Client: My target is a calcineurin-like phosphoesterase domain-containing protein from Bacilli, and I have a 90-residue minibinder for it. What is the site like?

The target sequence is: MKIAISSDNHLDVNRQDPDEIVSLQANYLNEQNVEYYLFAGDMFNDFQKTKSYFEKLNTLITGKAYFIAGNHDMLKNITFAGLENNNISDFYLHNAYIDIPNTDWRIIGNNGWYDYSFSPTLTENEIKRWKNTYWIDAGINQPISDNEREQLVLQQSRQQFELAKQAKKKVIFVTHFVPNSKALWSKPATLKSDKEIRIFKMVNALLGSQHLGKLIQDYPEIKYVFYGHVHGWHEPFQIAGTTYLNQAVGVRKKKRKYHEWQKYTFMDQWKYRMNIINI

The starting binder is: MTLKEEFEDLLETLELFFKQFEQSESEHKEIKKNFFNLLKDVFKEHTGKDAKYEYNTDDNFKDLDSEEVFEIIKKEALEMYNKDFKKYDR

Co-folded model of the target and the binder:
Amino acid sequence: MKIAISSDNHLDVNRQDPDEIVSLQANYLNEQNVEYYLFAGDMFNDFQKTKSYFEKLNTLITGKAYFIAGNHDMLKNITFAGLENNNISDFYLHNAYIDIPNTDWRIIGNNGWYDYSFSPTLTENEIKRWKNTYWIDAGINQPISDNEREQLVLQQSRQQFELAKQAKKKVIFVTHFVPNSKALWSKPATLKSDKEIRIFKMVNALLGSQHLGKLIQDYPEIKYVFYGHVHGWHEPFQIAGTTYLNQAVGVRKKKRKYHEWQKYTFMDQWKYRMNIINI
Amino acid sequence: MTLKEEFEDLLETLELFFKQFEQSESEHKEIKKNFFNLLKDVFKEHTGKDAKYEYNTDDNFKDLDSEEVFEIIKKEALEMYNKDFKKYDR
Repeated sequence: MKIAISSDNHLDVNRQDPDEIVSLQANYLNEQNVEYYLFAGDMFNDFQKTKSYFEKLNTLITGKAYFIAGNHDMLKNITFAGLENNNISDFYLHNAYIDIPNTDWRIIGNNGWYDYSFSPTLTENEIKRWKNTYWIDAGINQPISDNEREQLVLQQSRQQFELAKQAKKKVIFVTHFVPNSKALWSKPATLKSDKEIRIFKMVNALLGSQHLGKLIQDYPEIKYVFYGHVHGWHEPFQIAGTTYLNQAVGVRKKKRKYHEWQKYTFMDQWKYRMNIINI
Repeated sequence: MTLKEEFEDLLETLELFFKQFEQSESEHKEIKKNFFNLLKDVFKEHTGKDAKYEYNTDDNFKDLDSEEVFEIIKKEALEMYNKDFKKYDR
């Protein structure tokens, strides 16, 4: 059973033609005999484009492709109520699961969110002001606070993990935001001033939730956590038998220095960052 | 903090953020909008008046990195400072 994982393709930001790319991705997934392609968010800055992309991809592959929404997918042409509706597409895996036929594996998805828990020394009001000024998620319309939204994520995820436990399933969990502080970069030693360090902490506060990490640890049934959002190579890590994987493609840097894929095509980078696991 | 000091602090914060975290084109446009809205809010909090400056919404940020975008924003922020902030400078 071959499962491929990717995230953070950002086709619009990377200036890729989605009609061309969808065919190239489908051809590669078929060539590799991928049965499930799991995408941990951030395909476009427009939810309807992401939805249409995966609907088209599924017409071209022999397997199945499932997606969740990253923060970029939430920016346009979707409401919060729409994001919470797991029937908006057959391929949208938010607060939903899939049982792999003839196995004891269950794939569970949740878009995720954040509650500032990675930066406990900052106040909520400071972080809200930062978000509304410096962070693109300010453009996401939601009728609840970030803390309330993450509480909903935790409630939904706990419920899905309990159902999997009762059904005696092994779990693959797919989420967009950082699900454990071990996935965060260490503070660069070059950040010396209090202001520089504060900026680093503001960004971390908006990356995910330590509470999700703690929740995941309550369920040894969870064998894999696939996540995205943070770019650059993040080494796999394991906590209590759970393997955490980030296969984000990221955004191509046009100038500056050596970038790993500055000389490569988007398709080259996507193949390079993809992980295909056998279960 | 004085109005001048708060302006300088906000502008320096943006510079340091862009140096630490390279942004995409869509992020640059959204951040510029929100930054000038914050400057308008700060001006009103200090003076009780509405700032008159209108930032440029027709930027082409294609192929610009965050340092280059910061320089565009800085130029317009200094124009706003001269138009609105400077006479309340204490």

Consultant: The site includes an aromatic stretch of the target, W130, Y134 and W135, next to T133, and a helix bearing I199, F200 and V203. Basic residues such as R15, R129, K195 and K253 also line it. The structures and binding effects I describe may be plausible, but all are computed, not measured.

Client: Each trial builds on the best design so far, the working design. What does E67→D do to the starting binder?

Consultant: E67, in the binder's helix 3, has no steady contact with the target. The modelled interface is essentially unchanged, so the start remains the working design. Aspartate finds no steady partner either, and although binder T13 gains a hydrogen bond to target K195 and binder D65 a salt bridge to target K255, neither brings a clear benefit.

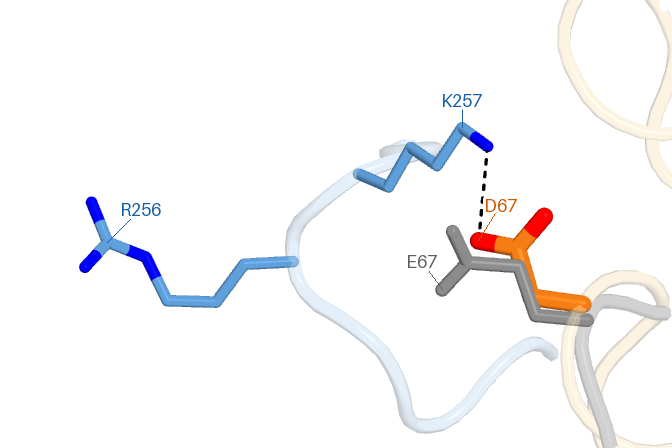
E67→D near target R256 and K257, with the old side chain gray, the new one orange and target residues blue. Each close-up shows one of several predicted models, with close polar atoms joined by dashes; only those that persist from model to model count as bonds in the text.

Client: What about F17→M?

Consultant: F17, in helix 1, lies against target W130, Y134, W135, I199 and V203. The swap is computed to be unfavorable and is dropped. Methionine still meets W130, Y134 and I199 but loses W135 and V203. It is hydrophobic too, but a slim, flexible chain probably cannot cover this patch as a broad ring does.

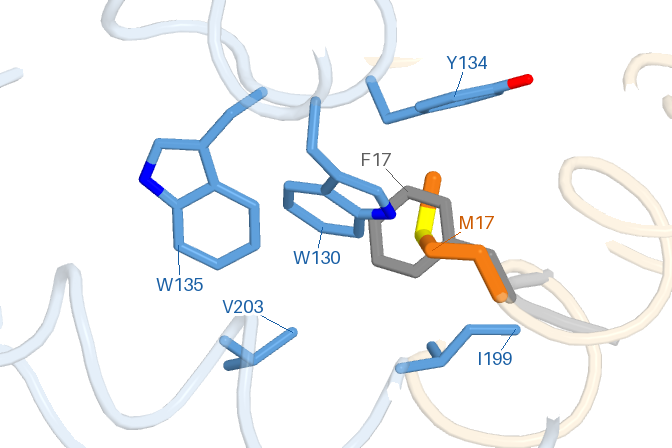
F17→M among target W130, Y134, W135, I199 and V203.

Client: And F21→Y?

Consultant: F21 sits in the loop after helix 1, touching target F200 and V203. The modelled interface improves, and Y21 enters the working design. Tyrosine rests on target I199 and V203, while binder Q20 gains contact with target E196 and binder D63 a backbone hydrogen bond to target K254. The ring may sit more comfortably, but some helix 1 contacts are lost and the hydroxyl shows no target partner, so the explanation is incomplete.

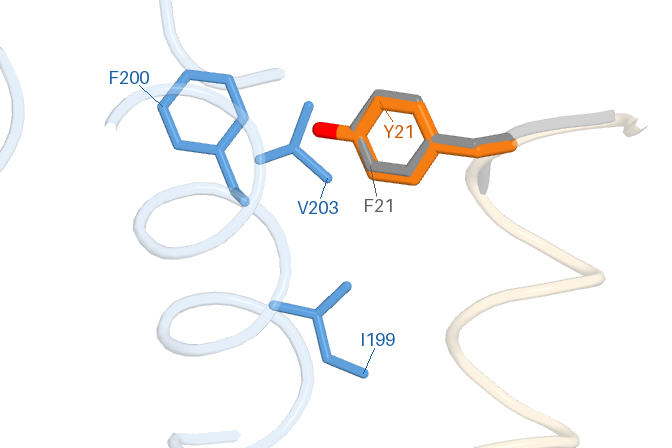
F21→Y beside target I199, F200 and V203.

Client: How does N34→Q fare?

Consultant: N34, in helix 2, touches target T133 and hydrogen-bonds to the backbone of target N132. This variant is a better predicted binder, so Q34 is carried forward with Y21. Glutamine bonds to the target backbone at N132, T133 and W135, and binder L10, T13 and L16 recover their lost contacts. The extra methylene likely brings the amide within reach of more backbone groups.

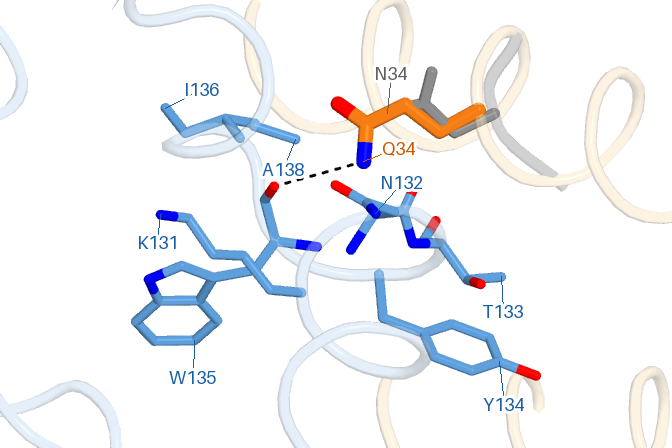
N34→Q with the target stretch around N132, T133 and W135.

Client: What happens with E22→W?

Consultant: Binder loop residue E22 lies against target K253 and Y258, with a backbone hydrogen bond to K253. The calculation has no clear preference, and E22 stays. Tryptophan keeps those neighbors and reaches target V251, but the hydrogen bond goes, and binder F17 loses target V203. The gains and losses may simply cancel.

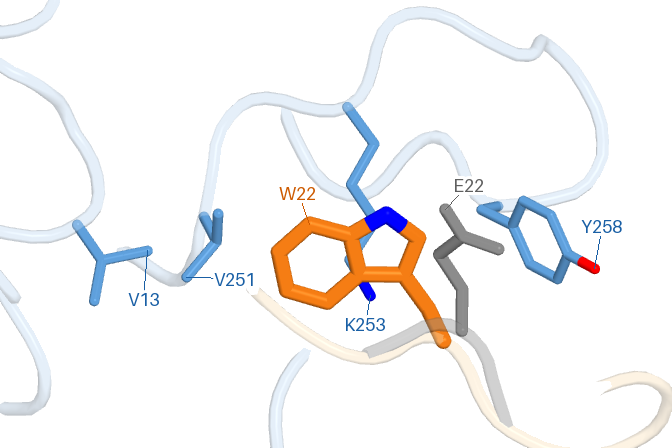
E22→W with target V13, V251, K253 and Y258.

Client: And F17→V?

Consultant: In the working design, F17 still spans target W130, Y134, W135, I199 and V203. With valine the modelled interface deteriorates, so phenylalanine is retained. Like methionine, valine misses W135 and V203, which suggests that hydrophobicity without enough size is insufficient here. Its branched side chain is also generally less suited to a helix.

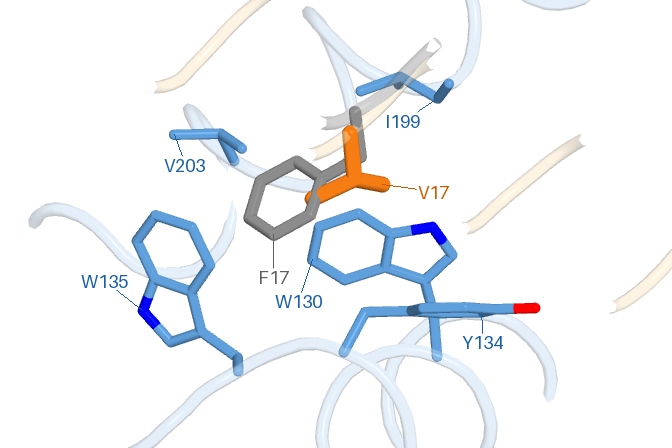
F17→V among target W130, Y134, W135, I199 and V203.

Client: What does Q34→A do?

Consultant: Q34 touches target N132 and T133 and hydrogen-bonds to their backbone and that of W135. The alanine variant is expected to be a weaker binder and is set aside. Only contact with T133 remains, while binder I31 loses target I136 and binder F35 loses target Y134. The amide's bonds plausibly help hold helix 2 against the target.

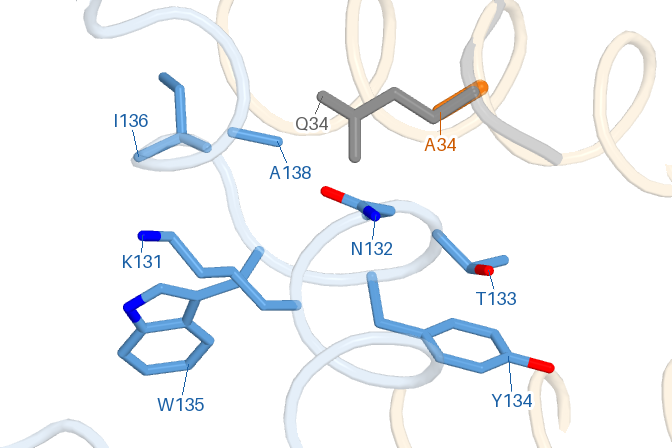
Q34→A with the target stretch around N132, T133 and W135.

Client: How about Q20→A?

Consultant: Q20, in helix 1, meets target L191, E196 and I199 and hydrogen-bonds to the E196 backbone. Predicted binding is about the same, and the working design keeps Q20. Alanine gives up those contacts and only grazes target Y258. The contacts do not explain this tolerance, though alanine's preference for helices might compensate.

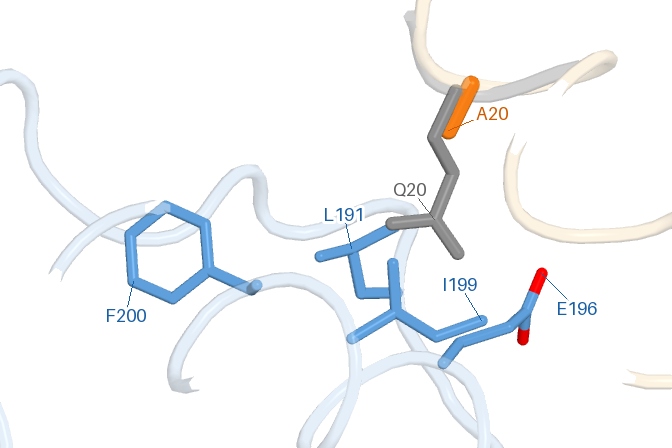
Q20→A near target L191, E196, I199 and F200.

Client: What comes of E22→D?

Consultant: E22 has its contacts with target K253 and Y258, including the backbone hydrogen bond to K253. The swap is computed to be neutral and is not adopted. Aspartate preserves these and adds a salt bridge to K253. Such a pair may earn little if exposed, since water already solvates both charges well.

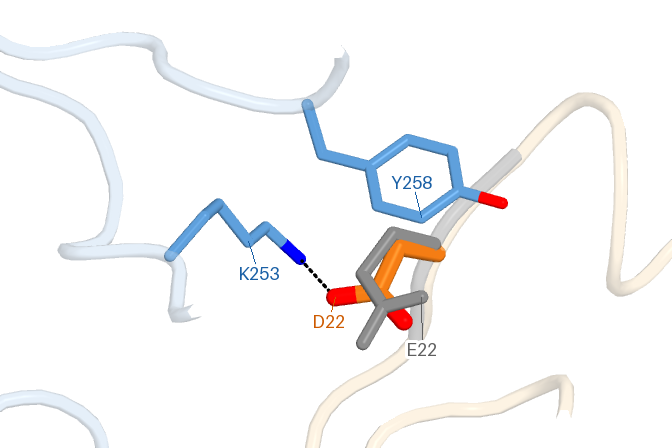
E22→D beside target K253 and Y258.

Client: And the trial of K19→R?

Consultant: K19, in helix 1, makes a backbone hydrogen bond with target Y258. The variant is neither a better nor a poorer predicted binder, so lysine stays. Arginine keeps the positive charge but has no lasting target contact, suggesting that the bond contributes little.

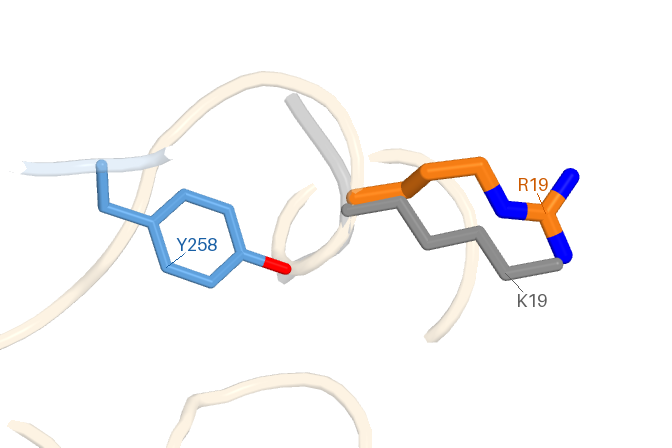
K19→R near target Y258.

Client: What about reversing a charge with K62→E?

Consultant: K62, in a binder loop, lies against target R15 and shares a backbone hydrogen bond with it, placing like charges close together. The modelled interface holds level, and the swap is not kept. Glutamate forms a salt bridge with R15, but the backbone bond disappears, as do the links from binder D63 to target K254 and binder E67 to target K255. Those losses may offset the better charge match.

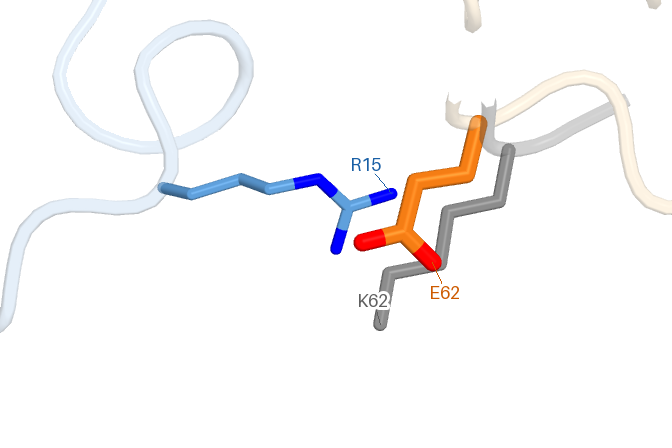
K62→E beside target R15.

Client: How does E6→Q turn out?

Consultant: E6, early in helix 1, forms a salt bridge with target R129. Expected binding hardly changes, and E6 remains. Glutamine is similar in size but uncharged and only brushes R129, so this bridge appears dispensable.

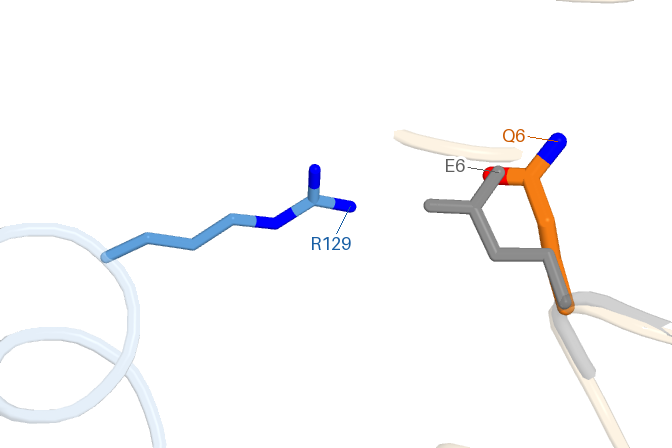
E6→Q beside target R129.

Client: And D63→Y?

Consultant: Binder loop residue D63 has a salt bridge to target R15 and a backbone hydrogen bond to target K254. The calculation neither favors nor disfavors the swap, leaving the working design as it is. Tyrosine keeps the backbone bond and loses the bridge, and its ring finds no new contact. The side chain here probably matters little.

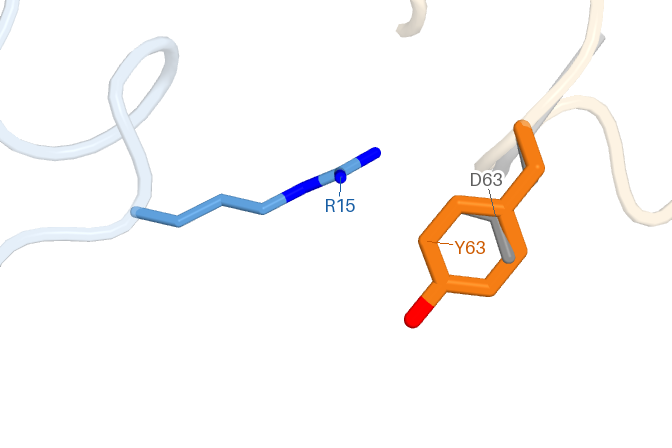
D63→Y near target R15.

Client: What does K62→W do?

Consultant: K62 again starts against target R15, backbone-bonded to it despite their like charges. The result is a comparable predicted binder, and lysine stays. Tryptophan lies against target R15 and K254, with a backbone hydrogen bond now to K254, while binder D63 loses its bridge to R15. This looks like an exchange of contacts of similar worth.

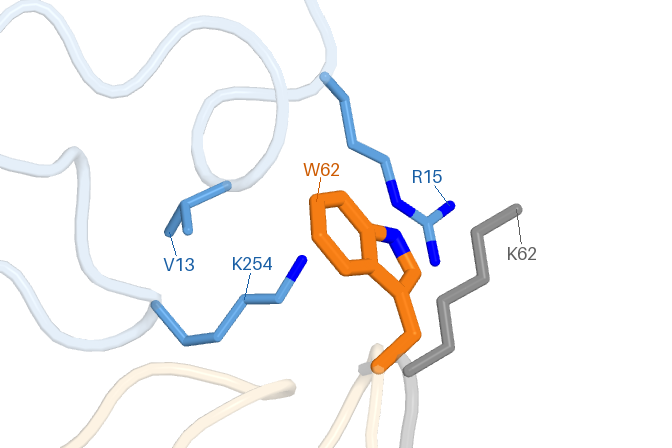
K62→W with target V13, R15 and K254.

Client: What about L38→T?

Consultant: L38, in helix 2, rests against target T133. The swap is favored by the calculation and joins the working design. Threonine keeps that contact and adds a hydrogen bond to T133. A small side chain with a hydroxyl probably suits this polar neighbor better than leucine, whose side chain cannot hydrogen-bond.

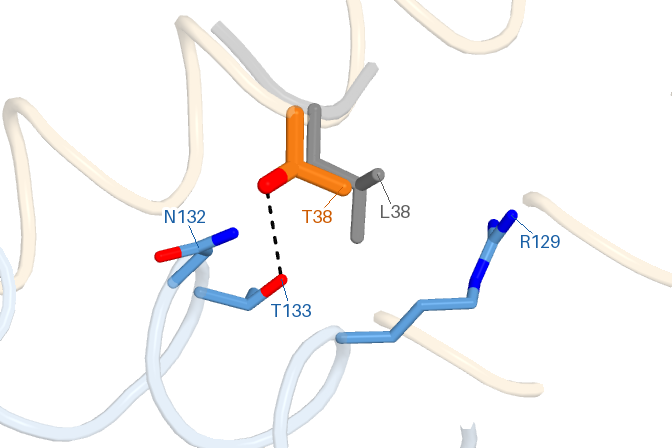
L38→T with target R129, N132 and T133.

Client: Which design comes out best overall?

Consultant: The one carrying F21→Y + N34→Q + L38→T. It is a far better predicted binder than the start, and its interface is modelled with confidence.

Its sequence is: MTLKEEFEDLLETLELFFKQYEQSESEHKEIKKQFFNTLKDVFKEHTGKDAKYEYNTDDNFKDLDSEEVFEIIKKEALEMYNKDFKKYDR

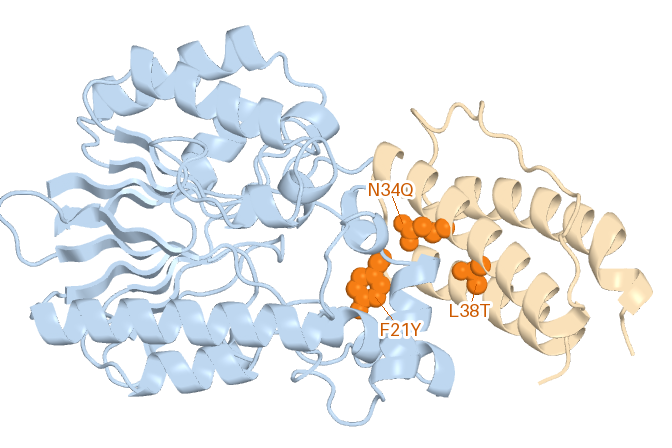
The whole final complex, target pale blue and binder pale orange, with the side chains from F21→Y + N34→Q + L38→T as orange spheres.

Client: So what does this target want from a binder?

Consultant: The predictions favor a hydrophobic center with well-placed hydrogen bonds beside it. At binder position 17 they favor a large aromatic side chain, with phenylalanine spanning target W130, Y134, W135, I199 and V203. Binder T13, L14, L16, I31 and F35 add contacts around target Y134 and I199, though no trial tests them. At binder position 21, tyrosine is preferred to phenylalanine.

On helix 2, they favor glutamine at 34, long enough to bond to the target backbone, at K131, N132 and W135 in the final model, and threonine at 38 to pair with target T133.

The swaps to avoid are those that put a smaller, nonaromatic side chain at binder position 17 or strip the amide from 34. Changing charge or bulk at binder positions 6, 22, 62 and 63 makes little predicted difference, as do the swaps tried at 19, 20 and 67, so an extra salt bridge or a bigger ring there is not enough reason to expect stronger binding.